Editing a nanobody against a Peptostreptococcaceae sigma factor

The starting design was a 112-residue nanobody (VHH) set against a mostly helical face of a sigma factor from Peptostreptococcaceae. The target sequence may represent just one domain of that protein.

Target sequence: MQDTLIIKYIKKRKQEGIEMLIDKYSGLIASIVRNNLGKLTNYEEECVSDVFLAIWDNIEYFEKDKNTFKNWICVIAQYKAINYKKKYLEILIHLK

Starting design: EVQLVESGGGLVQAGGSLRLSCVASGINSGLDFMAWYRQPPGNERDWVATIHSGRIRYADSVKGRFTVSRDNAKNTLYLQMNSLEPEDTATYYCWDIMKRIWGQGTLVTVSS

Here is the predicted structure of the unmutated complex.
Amino acid sequence: MQDTLIIKYIKKRKQEGIEMLIDKYSGLIASIVRNNLGKLTNYEEECVSDVFLAIWDNIEYFEKDKNTFKNWICVIAQYKAINYKKKYLEILIHLK
Amino acid sequence: EVQLVESGGGLVQAGGSLRLSCVASGINSGLDFMAWYRQPPGNERDWVATIHSGRIRYADSVKGRFTVSRDNAKNTLYLQMNSLEPEDTATYYCWDIMKRIWGQGTLVTVSS
């Protein structure tokens, strides 16, 4: 099962794990980020990369019994995108 | 096309220090999401450190001894290696994670 292999390699910090993660999930992650950022398109690439870092950092906390890997990734992507939106909308509001 | 060129490797005695450089060149050659990996002789590549937007993560084996930094004006990623041990002997590679571009590597040899 490809997700099991992705998780195994990321836990071992092998480059193949993050390559496989990007291959399988980058489109989904980008879609979630784009949908949440709206007109803040300049921050999309940074936010997507931050999602990958968060998955990397938190892979030991993924619990297969509680969640699918896809759903877990989606939650992280949504959380990061919402926080980026809040951060940069607050900055824009205060500068005007 | 983006290219990564590592430099700064060499022979150093245990306890010594080296600074590695990874220079990015080419169109769209930013250093946004990067990693350092190393390949000891006869072994697989091992993760050393990852950097994204100033946030840096280190492998346990190098924490407190290695420091990653970036000079955006020179488009260069650095790996400062202190308190080197013979186990740090490896070819060191920088990797642009999103572009999937590896440098050619620079050899570090740590002698006792």
């Amino acid at each position: 099962m490809q997700d099991t292999l992705i998780i195994k390699y990321i836990k071992k910090r092998k480059q193949e794990g993050i390559e496989m993660l990007i291959d399988k999930y980058s489109g989904l992650i980008a879609s979630i980020v784009r949908n949440n950022l709206g007109k803040l398109t300049n921050y999309e690439e940074e936010c997507v990369s931050d999602v990958f870092l968060a998955i990397w950092d938190n892979i030991e906390y993924f619990e297969k019994d509680k969640n699918t890997f896809k759903n877990w990734i989606c939650v992280i992507a949504q959380y990061k995108a919402i926080n980026y939106k809040k951060k940069y909308l607050e900055i824009l509001i205060h500068l005007k | 096309e983006v290219q990564l060129v590592e430099s700064g490797g060499g022979l150093v005695q245990a306890g010594g220090s080296l600074r590695l450089s990874c220079v990015a060149s080419g169109i769209n050659s930013g250093l946004d999401f990067m990693a350092w990996y190393r390949q000891p002789p006869g072994n697989e590549r091992d993760w050393v450190a990852t950097i994204h937007s100033g946030r840096i993560r280190y492998a346990d084996s190098v924490k407190g001894r290695f420091t990653v930094s970036r000079d955006n004006a020179k488009n260069t990623l650095y790996l400062q290696m202190n308190s080197l041990e013979p186990e740090d002997t490896a070819t060191y590679y920088c990797w642009d994670i999103m572009k999937r571009i590896w440098g050619q590597g620079t050899l570090v040899t740590v002698s006792s």

Every structure was predicted and every outcome was scored by computer at the interface, with nothing measured. Residues are numbered sequentially along each chain, not by an antibody scheme.

The binder used its framework as well as its loops. Framework residues Y37, E44, R45, D46, W47 and W102 gathered around target R13, K14 and Q15, with both acids forming salt bridges to the lysine. In CDR3, W95 lay against target Q15, I18 and E19, while I97 met target I18, M98 met target F52, and R100 paired with target D23. F33 in CDR1 rested on target S49, F52 and L53. In CDR2, H52, S53, R55 and R57 faced an acidic strip formed by target E46, D50 and D57. This design was the first template, the running best on which each candidate was built.

Candidate 1 combined D32→E, F33→V and T50→V, and scored below the template. Binder F33 had covered target S49, F52 and L53, whereas T50 only grazed the target and D32 had no stable partner. The variant could not be placed reliably, so its contacts were unknown. A short valine may have failed to reach the surface the ring had covered, but the three edits could not be separated.

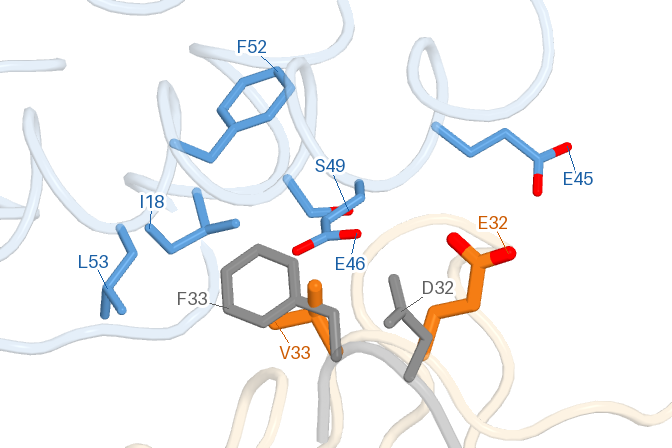
Binder edits F33→V and D32→E near target S49, F52 and L53, with old side chains in gray, new ones in orange and target residues in blue. Dashes in these pictures mark polar contacts in a single prediction; the text counts only contacts that most of the models share.

Candidate 2, with F33→L, S53→R and I97→K, was predicted to bind far worse. Besides the ring at position 33, it replaced a serine hydrogen-bonded to target E46 and an isoleucine resting on target I18. No dependable pose emerged. A charged lysine beside hydrophobic target I18 was one plausible cost, though it was not tested alone.

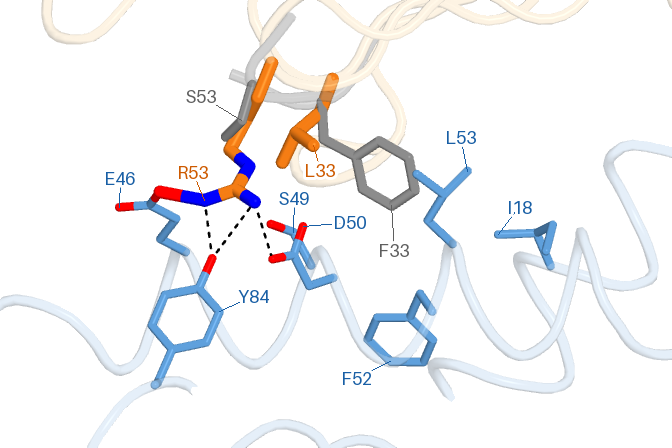
Binder edits S53→R and F33→L, with target E46, S49, D50, F52 and L53.

Candidate 3 made the single edit F33→R and scored below the template. The arginine kept contact with target S49 and L53, adding a hydrogen bond to that serine and a salt bridge to target D50, but it left target F52. Binder W47 also lost target W56, and binder H52 lost its hydrogen bond to the backbone of target E46. The new polar contacts apparently did not repay the disturbance around them.

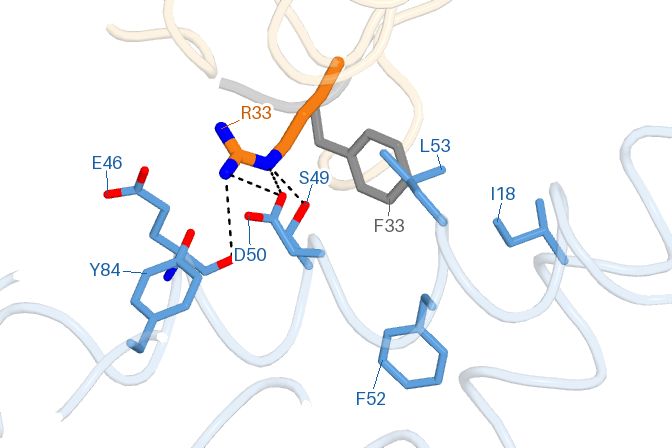
Binder edit F33→R among target S49, D50, F52 and L53.

Candidate 4 carried S53→G, R55→K and K99→R, and was predicted to bind better. The glycine gave up the hydrogen bond to target E46. The lysine preserved the salt bridge to target D50 and the contact with target L53, although it sat near the like charge of target K80. Neither side chain at position 99 held a steady contact. Binder H52 gained a hydrogen bond to the backbone of target D50, perhaps because glycine let CDR2 settle differently, but no one edit could take the credit. All three entered the template.

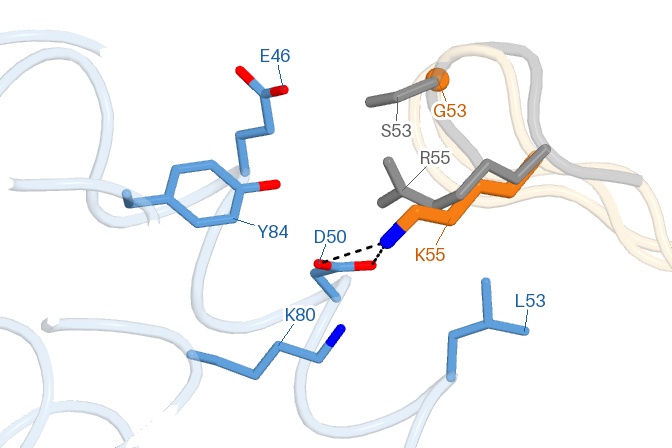
Binder edits R55→K and S53→G, with target E46, D50, L53 and K80.

With F33→L, H52→N and W95→E, candidate 5 scored far below the new template. Binder H52 had hydrogen-bonded to the backbone at target E46 and D50, and W95 had spread across target Q15, I18 and E19. The prediction settled on no trustworthy arrangement. Glutamate at 95 would remove a broad packing surface and bring a negative charge near target E19, which may have contributed.

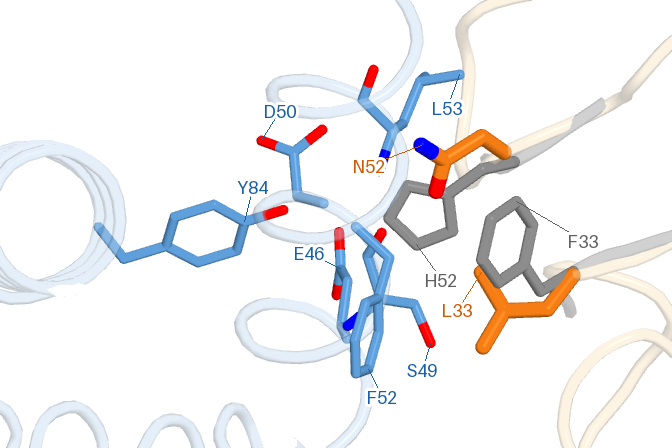
Binder edits H52→N and F33→L, overlaid on the earlier design's pose beside target E46, D50, F52 and L53.

Candidate 6 changed only R100→N and was predicted to bind much worse. The arginine had formed a salt bridge with target D23 and had lain along target E19, hydrogen-bonding to its backbone. The variant's placement was uncertain. Asparagine is short and neutral, so the result suggested that this position needed reach, positive charge or both.

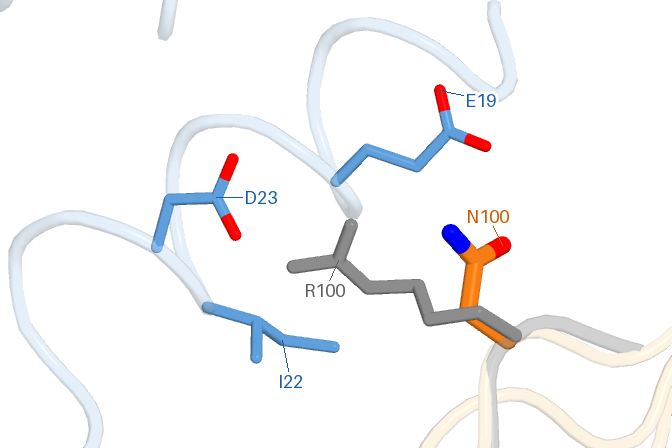
Binder edit R100→N beside target E19, I22 and D23.

Candidate 7 brought together T50→P, R57→Y and R100→K, and scored well below the template. The two arginines had paired with target D57 and D23, and the threonine had brushed target L53 and W56. Without a reliable pose, several explanations stayed open: tyrosine cannot form a salt bridge, lysine offers fewer hydrogen bonds than arginine, and proline may distort the strand leading into CDR2.

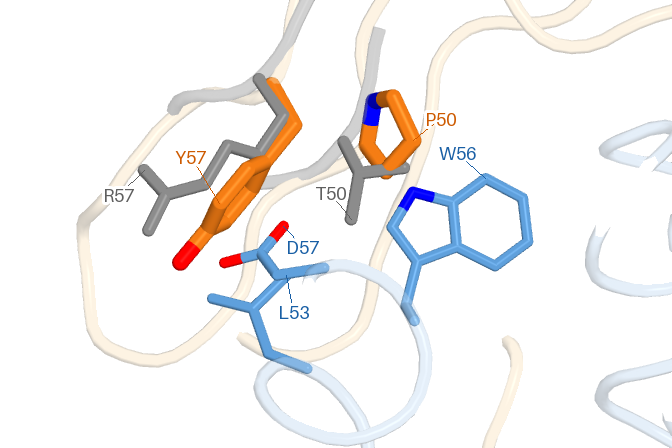
Binder edits R57→Y and T50→P, superimposed on the earlier design's pose with target L53, W56 and D57.

F33→N, K55→M and W95→N made up candidate 8, which was predicted to bind far worse. Small amides replaced the rings that had covered target F52 and I18, and methionine removed the charge paired with target D50. No new contacts could be assigned with confidence. Losing nonpolar surface at two patches at once seemed a likely cause.

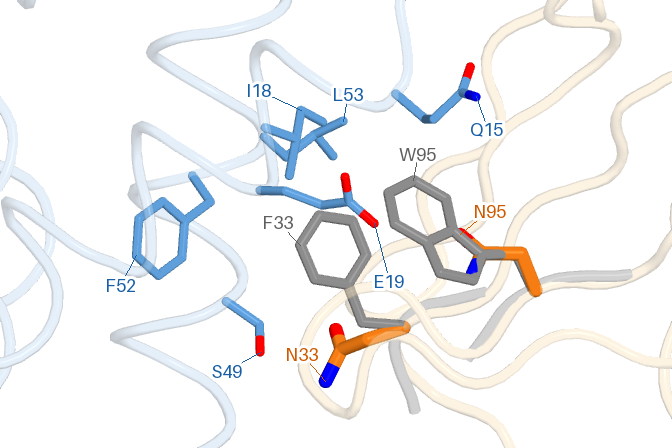
Binder edits F33→N and W95→N, laid onto the earlier design's pose near target Q15, I18, F52 and L53.

Candidate 9, carrying F33→Y, R57→G and W95→Y, scored far below the template. Positions 33 and 95 stayed aromatic, yet the complex could not be modelled with confidence. The added hydroxyl near target F52, the smaller ring over target I18 and the missing partner for target D57 could each have mattered.

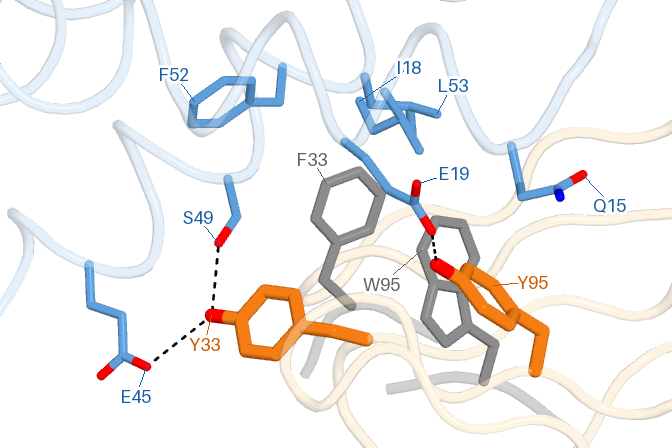
Binder edits W95→Y and F33→Y, with target Q15, I18, E19, F52 and L53.

Candidate 10 took F33→L alone and was predicted to bind far better. Leucine only skimmed target S49, F52 and L53, where phenylalanine had packed. Meanwhile binder D32 gained a hydrogen bond to target S49, and binder R100 came against target I22 while losing its hydrogen bond to the backbone of target E19. Binder H52 lost its bond to the backbone of target D50 and its contact with target L53. The smaller side chain may have let its neighbours seat more comfortably, although these trades did not explain so large a gain. L33 joined the template. Its result suggested that candidates 2 and 5 had suffered from their other edits, or from the combinations.

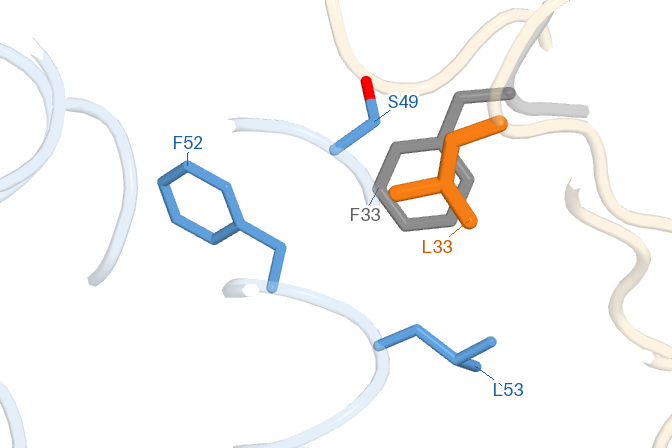
Binder edit F33→L facing target S49, F52 and L53.

In candidate 11, H52→F scored far below this template. Histidine had hydrogen-bonded to the backbone of target E46 and touched target S49 and D50. Phenylalanine instead met target F52, L53 and W56, and the hydrogen bonds from binder D32 to target S49 and from binder R45 to target K14 disappeared. The added hydrophobic contact seemed a poor exchange for a polar anchor on the helix.

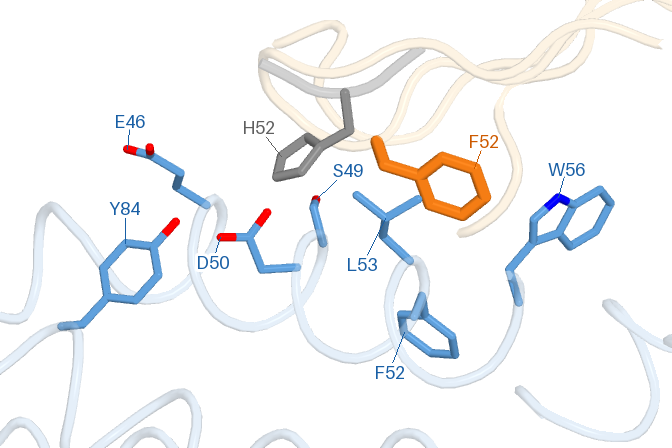
Binder edit H52→F, with target E46, S49, D50, F52, L53 and W56.

Candidate 12, I97→E, was predicted to bind much worse. Isoleucine had made a nonpolar contact with target I18, and with glutamate there was no credible pose to inspect. A carboxylate is costly to strip of water, and the nearby target acids E19 and D23 probably made it less welcome still.

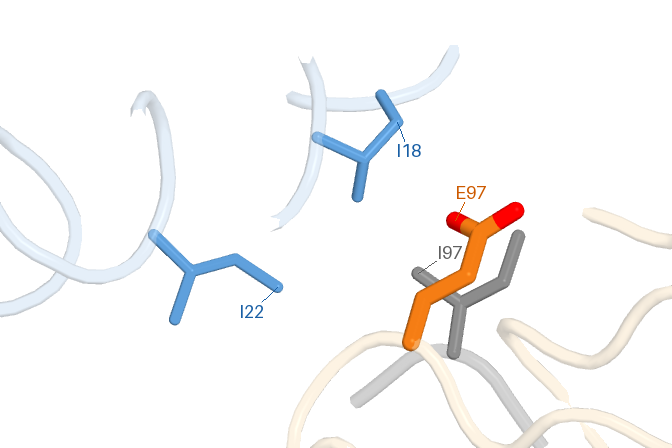
Binder edit I97→E next to target I18 and I22.

Candidate 13 joined S29→A, R57→H and W95→R, and scored far below the template. Binder S29 had hardly reached target E45, but R57 had paired with target D57 and W95 had covered target I18 and its neighbours. The variant's position was unresolved. A mostly neutral histidine and the loss of the tryptophan ring were both plausible causes.

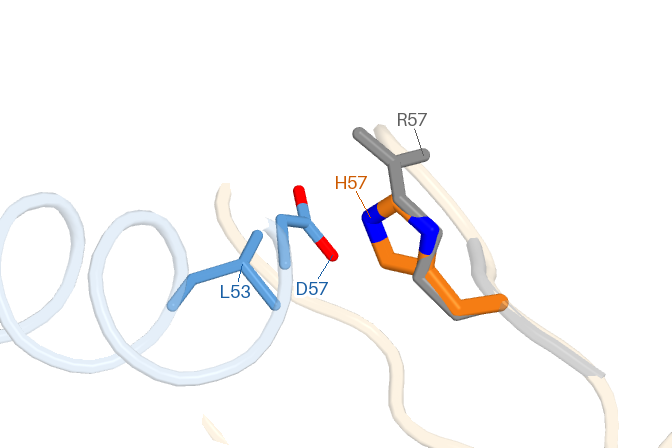
Binder edit R57→H, overlaid on the earlier design's pose beside target L53 and D57.

Candidate 14 introduced H52→K and scored about level with the template. Lysine kept the hydrogen bond to the backbone of target E46, added one to target S49 and reached target L53, while binder R45 lost its backbone bond to target K14. Set beside candidate 11, this suggested that donating a hydrogen bond mattered more here than having a ring. The template kept H52.

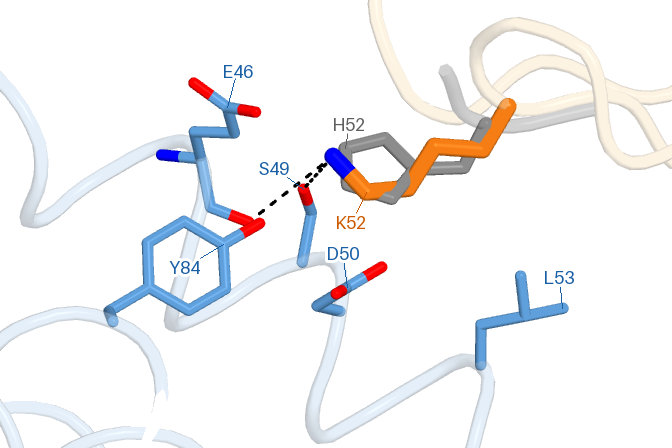
Binder edit H52→K among target E46, S49, D50 and L53.

Candidate 15, with T50→L, was predicted to bind better. Threonine had only grazed target L53 and W56, whereas leucine packed against both, and binder H52 regained contact with target L53. The longer nonpolar side chain appeared to fill spare room over a hydrophobic patch. L50 was carried into the template.

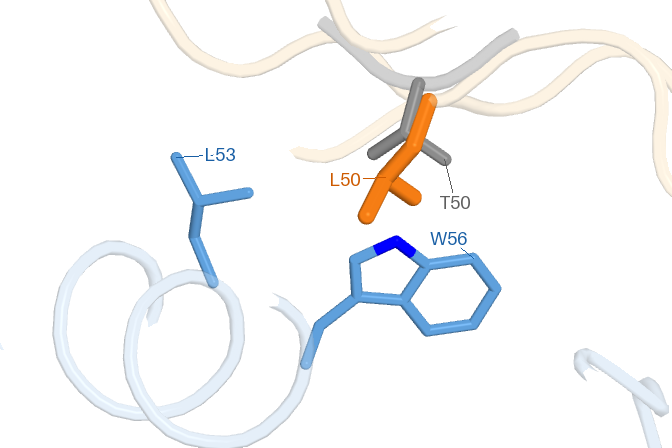
Binder edit T50→L beside target L53 and W56.

Candidate 16 combined R57→K, W95→N and I97→Q, and scored far below the template. Lysine retained the salt bridge to target D57. Asparagine, however, held none of the tryptophan's contacts, glutamine only brushed target I18 and I22, and binder Y37 lost its hydrogen bond to the backbone of target R13. The contacts pointed to lost CDR3 packing, though no edit was isolated.

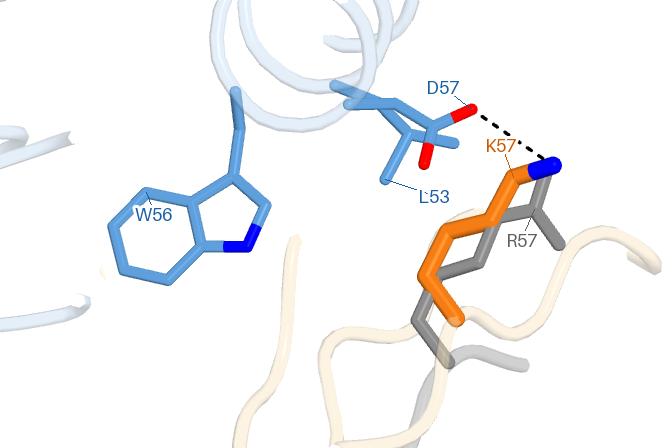
Binder edit R57→K, with target L53, W56 and D57.

Candidate 17 reversed a charge with K55→E and was predicted to bind about as well as the template. Glutamate stayed against target L53, giving up both the salt bridge to target D50 and the like-charge pairing with target K80. Binder L50 lost its packing with target L53, and binder H52 lost its hold on target E46. Relief of repulsion may have offset these losses, but the contacts did not fully explain the tie. The template kept K55.

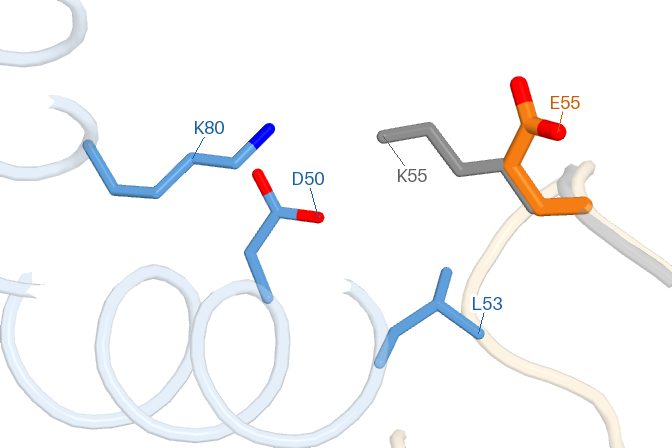
Binder edit K55→E near target D50, L53 and K80.

The best design overall was candidate 15, carrying F33→L, T50→L, S53→G, R55→K and K99→R. It scored far above the starting design, and its interface was predicted with confidence.

Final design: EVQLVESGGGLVQAGGSLRLSCVASGINSGLDLMAWYRQPPGNERDWVALIHGGKIRYADSVKGRFTVSRDNAKNTLYLQMNSLEPEDTATYYCWDIMRRIWGQGTLVTVSS

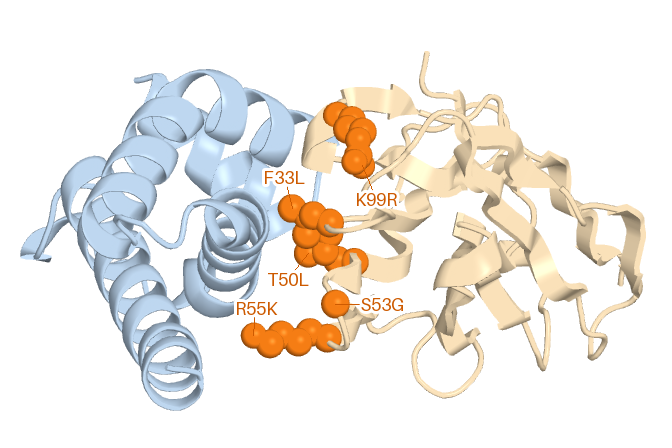
The whole final complex, with the target in pale blue, the binder in pale orange and side chains that differ from the start as orange spheres.

Against this target, the predictions favored fitted nonpolar contacts bordered by polar ones. Around target I18, they favored binder W95 and I97, with the long, positive R100 reaching target I22 and D23. Single edits argued against an acid at 97 or a short neutral residue at 100. Every candidate that replaced W95 scored far lower, though each also carried other edits. The framework contacts around target R13 to Q15, and binder M98 on target F52, were present in the final design but never edited.

Along the helix from target E46 to D57, the predictions preferred leucine to phenylalanine or arginine at binder 33, and leucine to threonine at binder 50. They favored a hydrogen-bond donor at binder 52, where histidine or lysine served and phenylalanine was the residue to avoid. Arginine or lysine at binder 57 maintained the salt bridge to target D57, although its value was never isolated, while binder 55 tolerated either charge. Overall, the predictions favored preserving the CDR3 packing and the polar anchors at binder 52 and 100, with side chains sized to the room around target L53.